Scientist: Our target is the RanBD1 domain of the Schizosaccharomyces pombe brefeldin A resistance protein: TKSTMHQLSDSEIITGEEEEESIFSVRARLYVVADEKKTWKERGQGILKVNVPKQRGSGSGRLLMRNDAVHRVIMNVPLFQGMSKKSLQIASASSGGSANYLKIFVIENGKSVLYAVRVKDNSLAEQLRNHVLEAIPKGGR

The starting design is an 87-residue minibinder: GPPSITVEEGFARETKNDYAIVLYAKDKDNKDVTLMVAVKKSTNLGEVRANGELLKVKAIKNGNKLDVEVEDKDGDTSTKTIALNKQ

Here is the predicted structure of the unmutated complex.
Amino acid sequence: TKSTMHQLSDSEIITGEEEEESIFSVRARLYVVADEKKTWKERGQGILKVNVPKQRGSGSGRLLMRNDAVHRVIMNVPLFQGMSKKSLQIASASSGGSANYLKIFVIENGKSVLYAVRVKDNSLAEQLRNHVLEAIPKGGR
Amino acid sequence: GPPSITVEEGFARETKNDYAIVLYAKDKDNKDVTLMVAVKKSTNLGEVRANGELLKVKAIKNGNKLDVEVEDKDGDTSTKTIALNKQ
């Protein structure tokens, strides 16, 4: 029986998330604190996912975000034991404005980083915060 | 006297050469201060500036935890044991 070359399906393409479940997804604009000037630089916009391992205990959750243009990963941060509500602060851009930003203190690529995630409204910011809290590893006993 | 910075909690990740550390603290006015600092494994020392003050940070690995000491300009210290996450 002759073998034939068959086309790879979309399900055969490895994206790195094959063993993860997204418990929340939201359209967002990502900012990072630039240097000691404490200014925010926009890193991009796209879909932010809160991912957890499909098999509980096989790893930690993470925040993964790809930009819209070329689907380049612009945020890929594991959620660490010891993170808490203090790591996840709801904020607004101005006094009296919508509290639609989530400031996130994380460690990425071996360095501590402060991100701000802008979403459409406060309800989405609160939902994002709650799902990130859900995905934080619970400490050992 | 009491330290200018009192550490309440935090977390860290061990890397090849450093501990990357996030600490949540209070200043003398009970205002929130977040310290983001790298401590070199070779010296167990790092520095971070908060409220215009240069703070010395010492961190020593203790199993899956990190023992952290923050020293202010007057030599007063605040200590805390925090989670140390794998590289």
């Amino acid at each position: 029986t002759k073998s034939t070359m068959h086309q790879l399906s979309d399900s055969e393409i490895i994206t790195g998330e094959e063993e993860e479940e997204s418990i929340f997804s939201v359209r967002a604009r990502l900012y990072v604190v630039a240097d000691e000037k404490k200014t925010w630089k926009e890193r991009g916009q796209g879909i932010l996912k809160v991912n957890v391992p499909k098999q509980r205990g096989s790893g930690s959750g993470r925040l993964l975000m790809r930009n819209d243009a070329v689907h380049r990963v612009i945020m890929n941060v594991p959620l660490f034991q010891g993170m808490s509500k203090k790591s996840l602060q709801i904020a607004s851009a101005s006094s009296g404005g919508s509290a639609n930003y989530l400031k996130i203190f994380v460690i990425e690529n071996g360095k501590s980083v402060l991100y701000a995630v802008r979403v459409k409204d406060n309800s989405l910011a609160e939902q994002l915060r709650n799902h990130v809290l859900e995905a934080i590893p619970k400490g050992g006993r | 006297g009491p330290p200018s910075i009192t550490v309440e909690e935090g977390f860290a990740r061990e890397t090849k050469n450093d501990y990357a550390i996030v600490l949540y603290a209070k200043d003398k006015d009970n205002k929130d201060v977040t310290l983001m600092v790298a401590v070199k494994k070779s010296t167990n020392l790092g520095e971070v500036r908060a409220n215009g003050e240069l703070l010395k940070v010492k961190a020593i690995k203790n199993g899956n935890k990190l023992d952290v000491e923050v020293e202010d300009k007057d030599g007063d210290t605040s200590t805390k044991t925090i989670a140390l996450n794998k590289q």

How does it sit?

Colleague: Structures and outcomes here are computed predictions, not measurements. The binder's strands lay Phe11, Arg13, Ala20, Thr34 and Met36 across a hydrophobic patch around target Phe80, Phe105 and Ile107. Binder Glu8 and Glu9 form salt bridges with target Lys86, while binder Tyr24 and Asn85 hydrogen-bond to target Ser87 and Gln81, respectively.

Scientist: Say we engineer F11M/V37H into the binder. Gain, loss, or no real change?

Colleague: No real change is predicted. Methionine trades binder Phe11's contacts with target Phe80, Gly82 and Met83 for Phe105 and Val106, perhaps an even hydrophobic exchange. Binder position 37 only grazes the target either way.

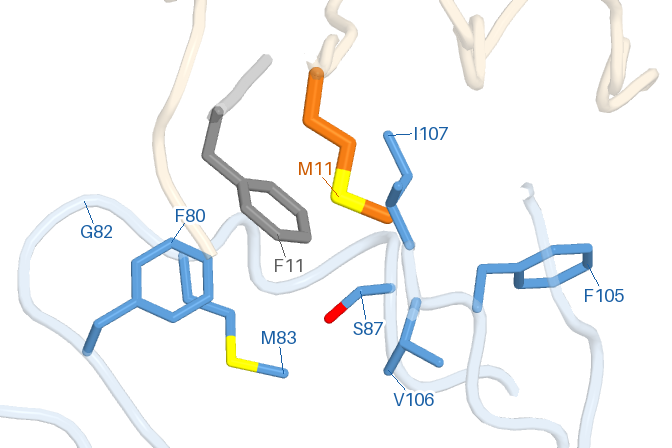
F11M, with the old side chain gray, the new orange, and target residues including Phe80, Phe105 and Ile107 blue. These views use one predicted model apiece and draw its polar contacts as dashes; only those that persist from model to model count as bonds in the text.

Scientist: Is E9K/K65Y likely to harm binding?

Colleague: Yes, harm is predicted, and the pose changes. Binder Glu9's bonds to target Ser84 and Lys86 disappear, and the tyrosine meets target Ala69 and Val70. A lysine facing a lysine may be repelled.

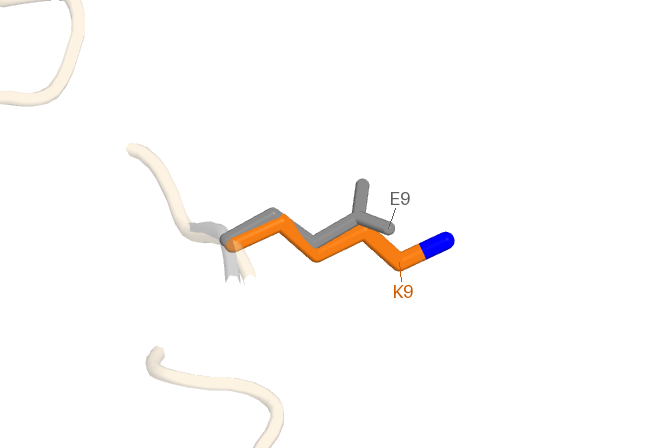
E9K, with the old binder laid onto the new pose and no target residue near enough to draw.

Scientist: How does A20N/N85S alter recognition of the target?

Colleague: Predicted recognition worsens greatly. Binder Asn20 gains a hydrogen bond to the target's Gly110 backbone, but binder Ser85 loses the one to target Gln81, along with packing against Phe80. Serine may be too short to reach.

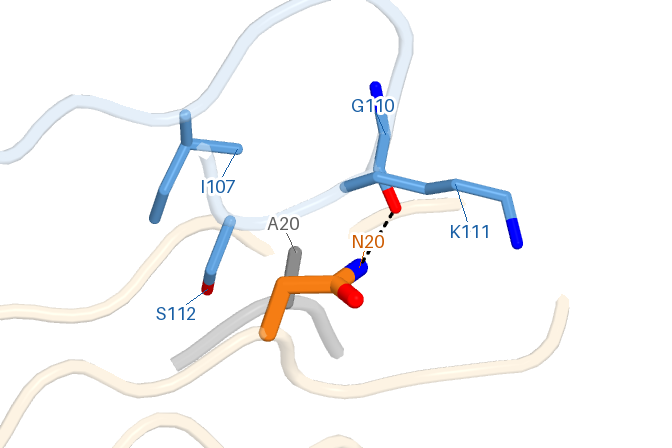
A20N beside target Ile107 and Gly110.

Scientist: If we make A20S/T34A, do we lose affinity?

Colleague: No, predicted affinity is kept. Binder Ser20 stays against target Ile107 and bonds to the Gly110 backbone, while binder Ala34 still touches target Phe105. Small side chains seem acceptable at both sites.

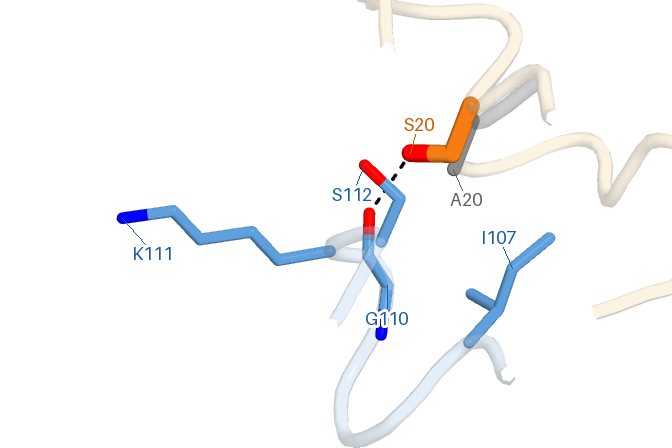
A20S beside target Ile107 and Gly110.

Scientist: Say we introduce F11V/R13L. Gain, loss, or neither?

Colleague: Neither, by prediction. The smaller binder Val11 lets go of target Phe80 and Ile107, but binder Leu13 covers both, as arginine did. That packing apparently needs no charge.

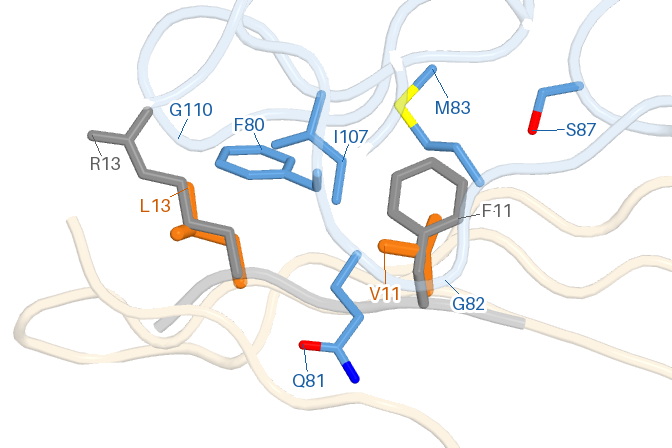
F11V/R13L near target Phe80, Met83 and Ile107.

Scientist: Is K65H/N85T likely to be harmful?

Colleague: Yes, weaker binding is expected. Binder Lys65 has little contact to lose, but threonine gives up binder Asn85's packing with target Phe80 and its bond to the Gln81 backbone. This again suggests that asparagine's reach matters, though neither mutant isolates it.

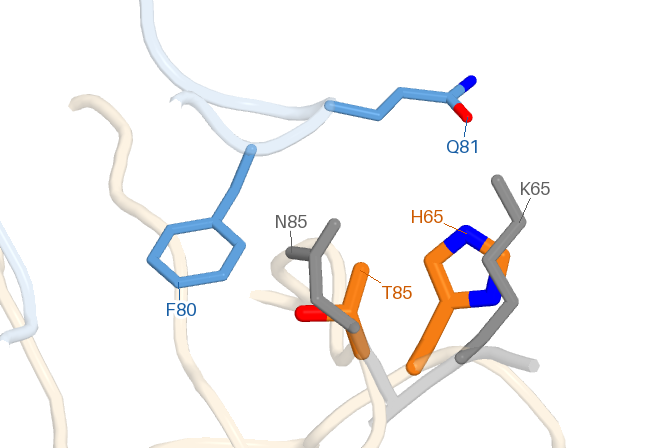
K65H/N85T with target Phe80 and Gln81.

Scientist: What does V22I/Y24F do to recognition?

Colleague: Predicted recognition improves greatly, and this becomes the parent sequence. Binder Val22 only skims target Phe105, Val106, Ile107 and Ser112, whereas isoleucine, one carbon larger, nestles against all four. Binder Phe24 loses the hydroxyl's bond to target Ser87 but stays against Lys86 and Ser87 and adds Phe105. Together they probably fill the hydrophobic centre better.

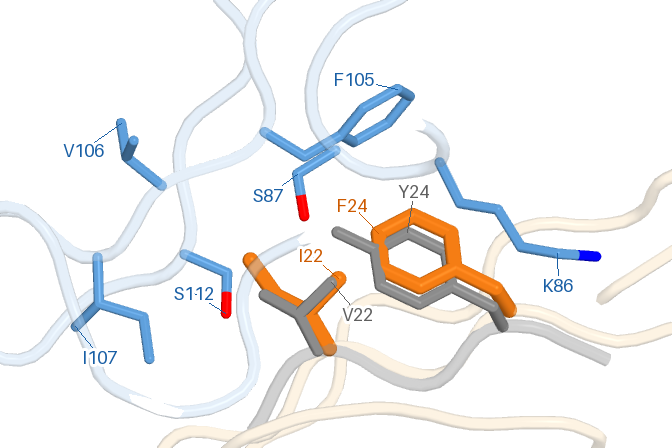
V22I/Y24F against target Ser87, Phe105 and Ile107.

Scientist: Do we lose affinity with N64D/A83F?

Colleague: No, modelled affinity holds. Binder position 64 lies in a loop off the interface. Binder Phe83 extends alanine's contact with target Gln81 to Gly82, without evident benefit here.

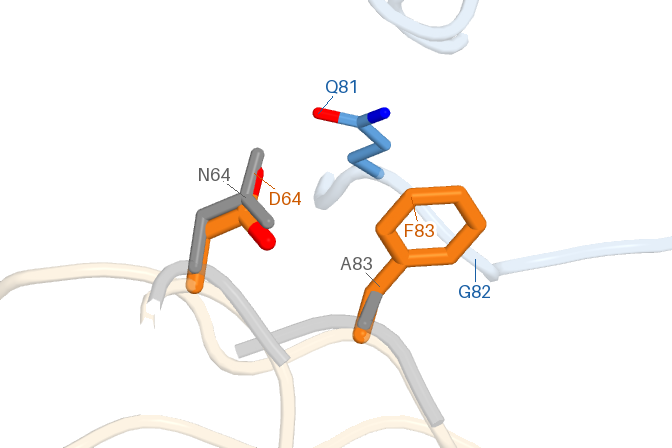
N64D/A83F with target Gln81 and Gly82.

Scientist: Suppose we build in E9W/I21H. Gain, loss, or no change?

Colleague: A large predicted loss. In the parent sequence, binder Glu9 hydrogen-bonds to target Ser84, and binder Ile21's backbone to target Ser112. The mutant cannot be placed reliably, so its contacts offer no explanation.

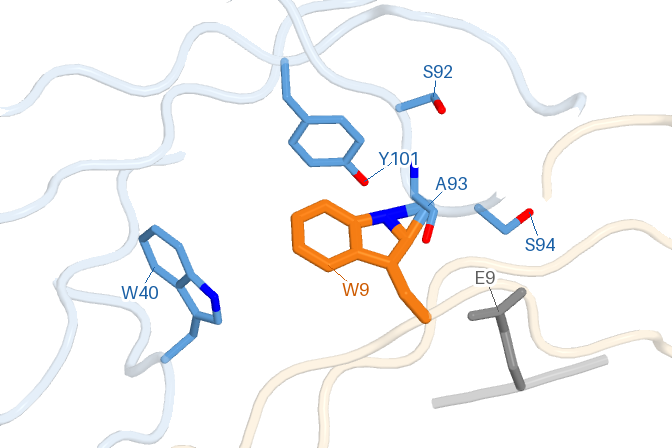
E9W, with the old binder laid onto the new pose, near target Trp40 and Tyr101.

Scientist: Is E9R/A20Q likely to hurt binding?

Colleague: Yes, severely, the prediction says. Binder Gln20 adds bonds to the target backbone at Gly110 and Ser112, but binder Ile21 loses its own to Ser112. Binder Arg9 hardly reaches target Ser84 or Lys86, and binder Glu8's salt bridge breaks. Charge repulsion and crowding could both contribute.

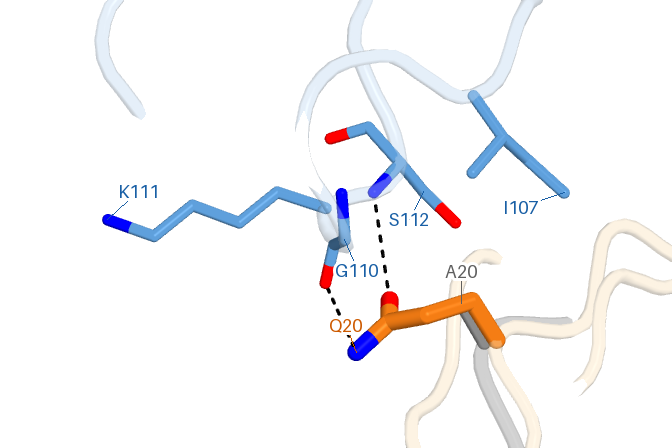
A20Q beside target Gly110, Lys111 and Ser112.

Scientist: How does A59V/A83D affect recognition?

Colleague: Predicted recognition is essentially unchanged. Binder position 59 stays off the target, and binder Asp83 leaves target Gln81. Binder Phe11 loses some packing, while binder Glu9 gains a salt bridge to target Lys86, possibly compensating.

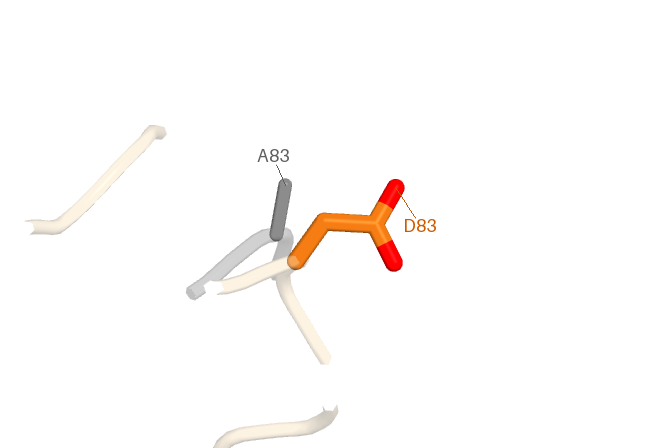
A83D, with the old binder overlaid on the new pose and no target residue close enough to show.

Scientist: If we make T15Q/K26D, does affinity fall?

Colleague: Yes, predicted affinity falls. Binder Gln15 still touches target Gly110, and replacing binder Lys26 removes a like charge near target Lys86. However, binder Ala83 loses its packing with target Gln81, and binder Asn85 its hydrogen bond there, which may outweigh that relief.

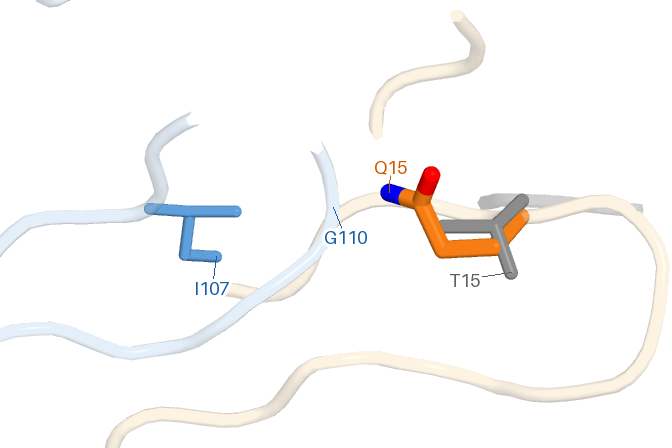
T15Q near target Ile107 and Gly110.

Scientist: Say we engineer E9W/F24E. Does binding gain, lose or hold?

Colleague: It is predicted to lose heavily, with no trustworthy pose. Binder Glu9's carboxylate is gone, and a charge replaces the ring lying against target Phe105. Either could be costly, but that is inference from the old contacts.

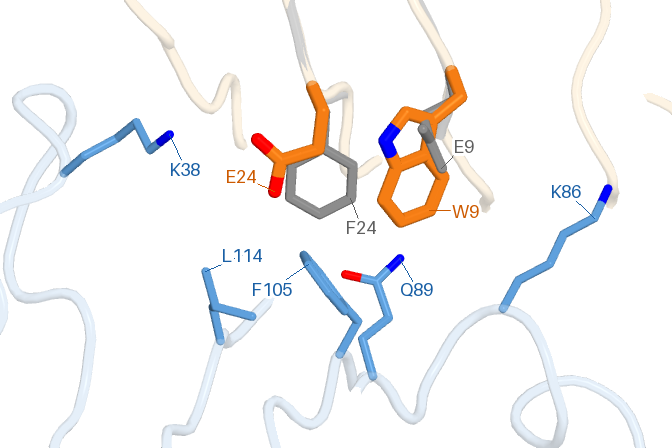
E9W/F24E, with the old binder laid onto the new pose, near target Lys86, Gln89 and Phe105.

Scientist: Would R13T/I21Y be harmful?

Colleague: Yes, slightly, by prediction. Binder Thr13 keeps target Ile107 but misses Phe80, probably being too short, and binder Tyr21 loses the backbone hydrogen bond to target Ser112.

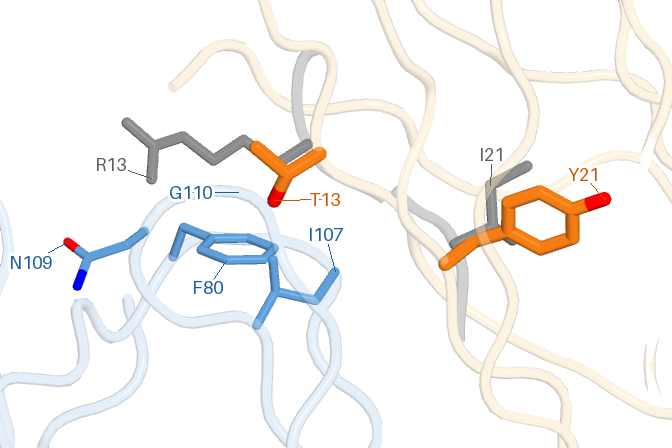
R13T/I21Y near target Phe80 and Ile107.

Scientist: How does T34V/A83F change recognition?

Colleague: Predicted recognition improves slightly, making this the parent sequence. Binder Val34 swaps threonine's hydroxyl for a methyl, which plausibly suits its neighbour, target Phe105. Binder Phe83 spans target Gln81 and Gly82. Since A83F is neutral alongside N64D, valine may be what helps, but it is never tested alone.

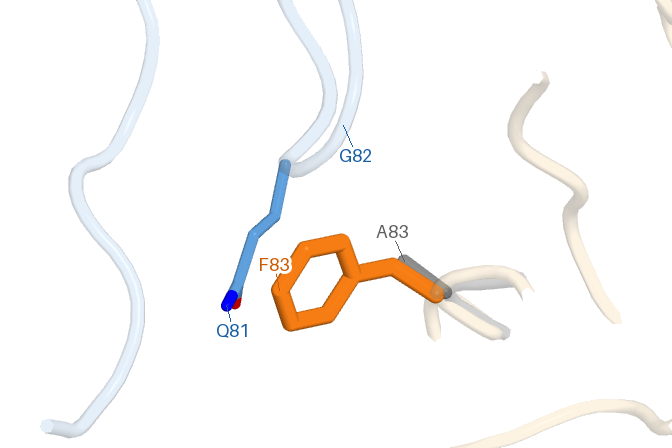
A83F against target Gln81 and Gly82.

Scientist: Does F11W/A20W cost us affinity?

Colleague: Yes, computed affinity falls sharply. Both tryptophans find new contacts, including hydrogen bonds to target Ser87 and Gly110. Yet binder Thr15, Ile22 and Phe24 lose target Gly110, Ser112 and Phe105, respectively. The bulky rings may disrupt the surrounding fit.

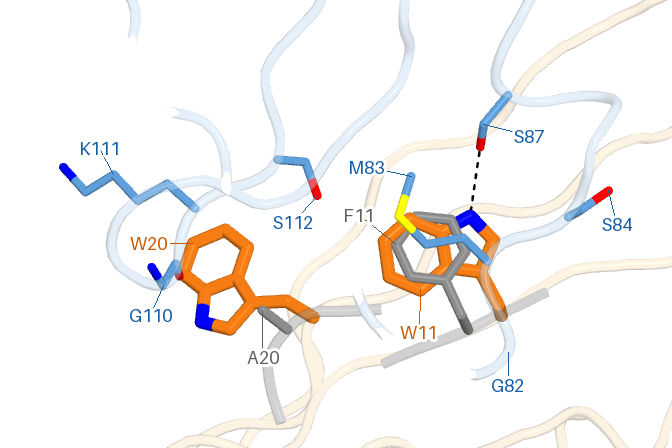
F11W/A20W near target Met83, Ser87 and Gly110.

Scientist: Say we put in R13L/F83Y. Gain, loss, or no real change?

Colleague: A predicted gain, so both replacements enter the parent sequence. Binder Leu13 keeps target Phe80 and Ile107, and binder Tyr83 keeps target Gln81 and Gly82, so the contacts don't explain it. Leucine may suit that nonpolar surface, although R13L is neutral alongside F11V.

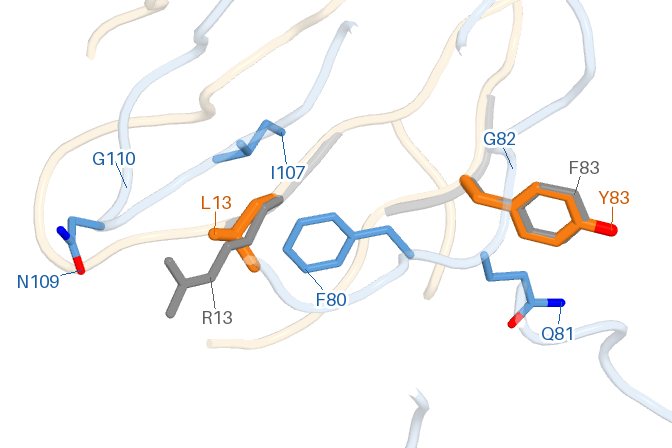
R13L/F83Y against target Phe80, Gln81, Gly82 and Ile107.

Scientist: Which design is best overall?

Colleague: The one carrying R13L/V22I/Y24F/T34V/A83Y, which has a confidently modelled interface and is predicted to bind far better than the start: GPPSITVEEGFALETKNDYAIILFAKDKDNKDVVLMVAVKKSTNLGEVRANGELLKVKAIKNGNKLDVEVEDKDGDTSTKTIYLNKQ

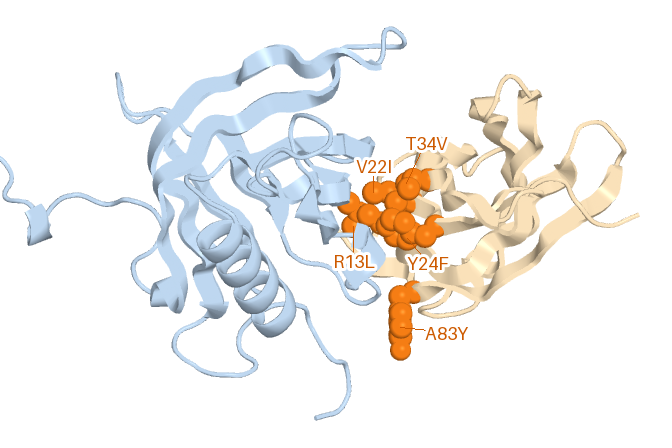
The final complex, with the target pale blue, the binder pale orange and the changed side chains as orange spheres.

Scientist: What does this target want from a binder?

Colleague: The predictions favor a closely fitted hydrophobic face. Binder Ile22 and Phe24, flanked by Val34 and Met36, cover target Phe105, while binder Phe11 and Leu13 cover target Phe80 and Ile107. Around these, they favor binder Glu8 and Glu9 by target Lys86 and Ser84, binder Asn85 bonded to the target's Gln81 backbone, and binder Ile21's backbone bonded to target Ser112. On the binder, an aromatic ring fits at the tolerant position 83, and position 20 seems best kept to alanine or serine.

Because the replacements come in pairs, individual blame is uncertain. Still, the predictions argue against replacing binder Glu9, shortening Asn85, putting a charge at position 24 or adding bulk at position 20, even when that bulk brings new hydrogen bonds.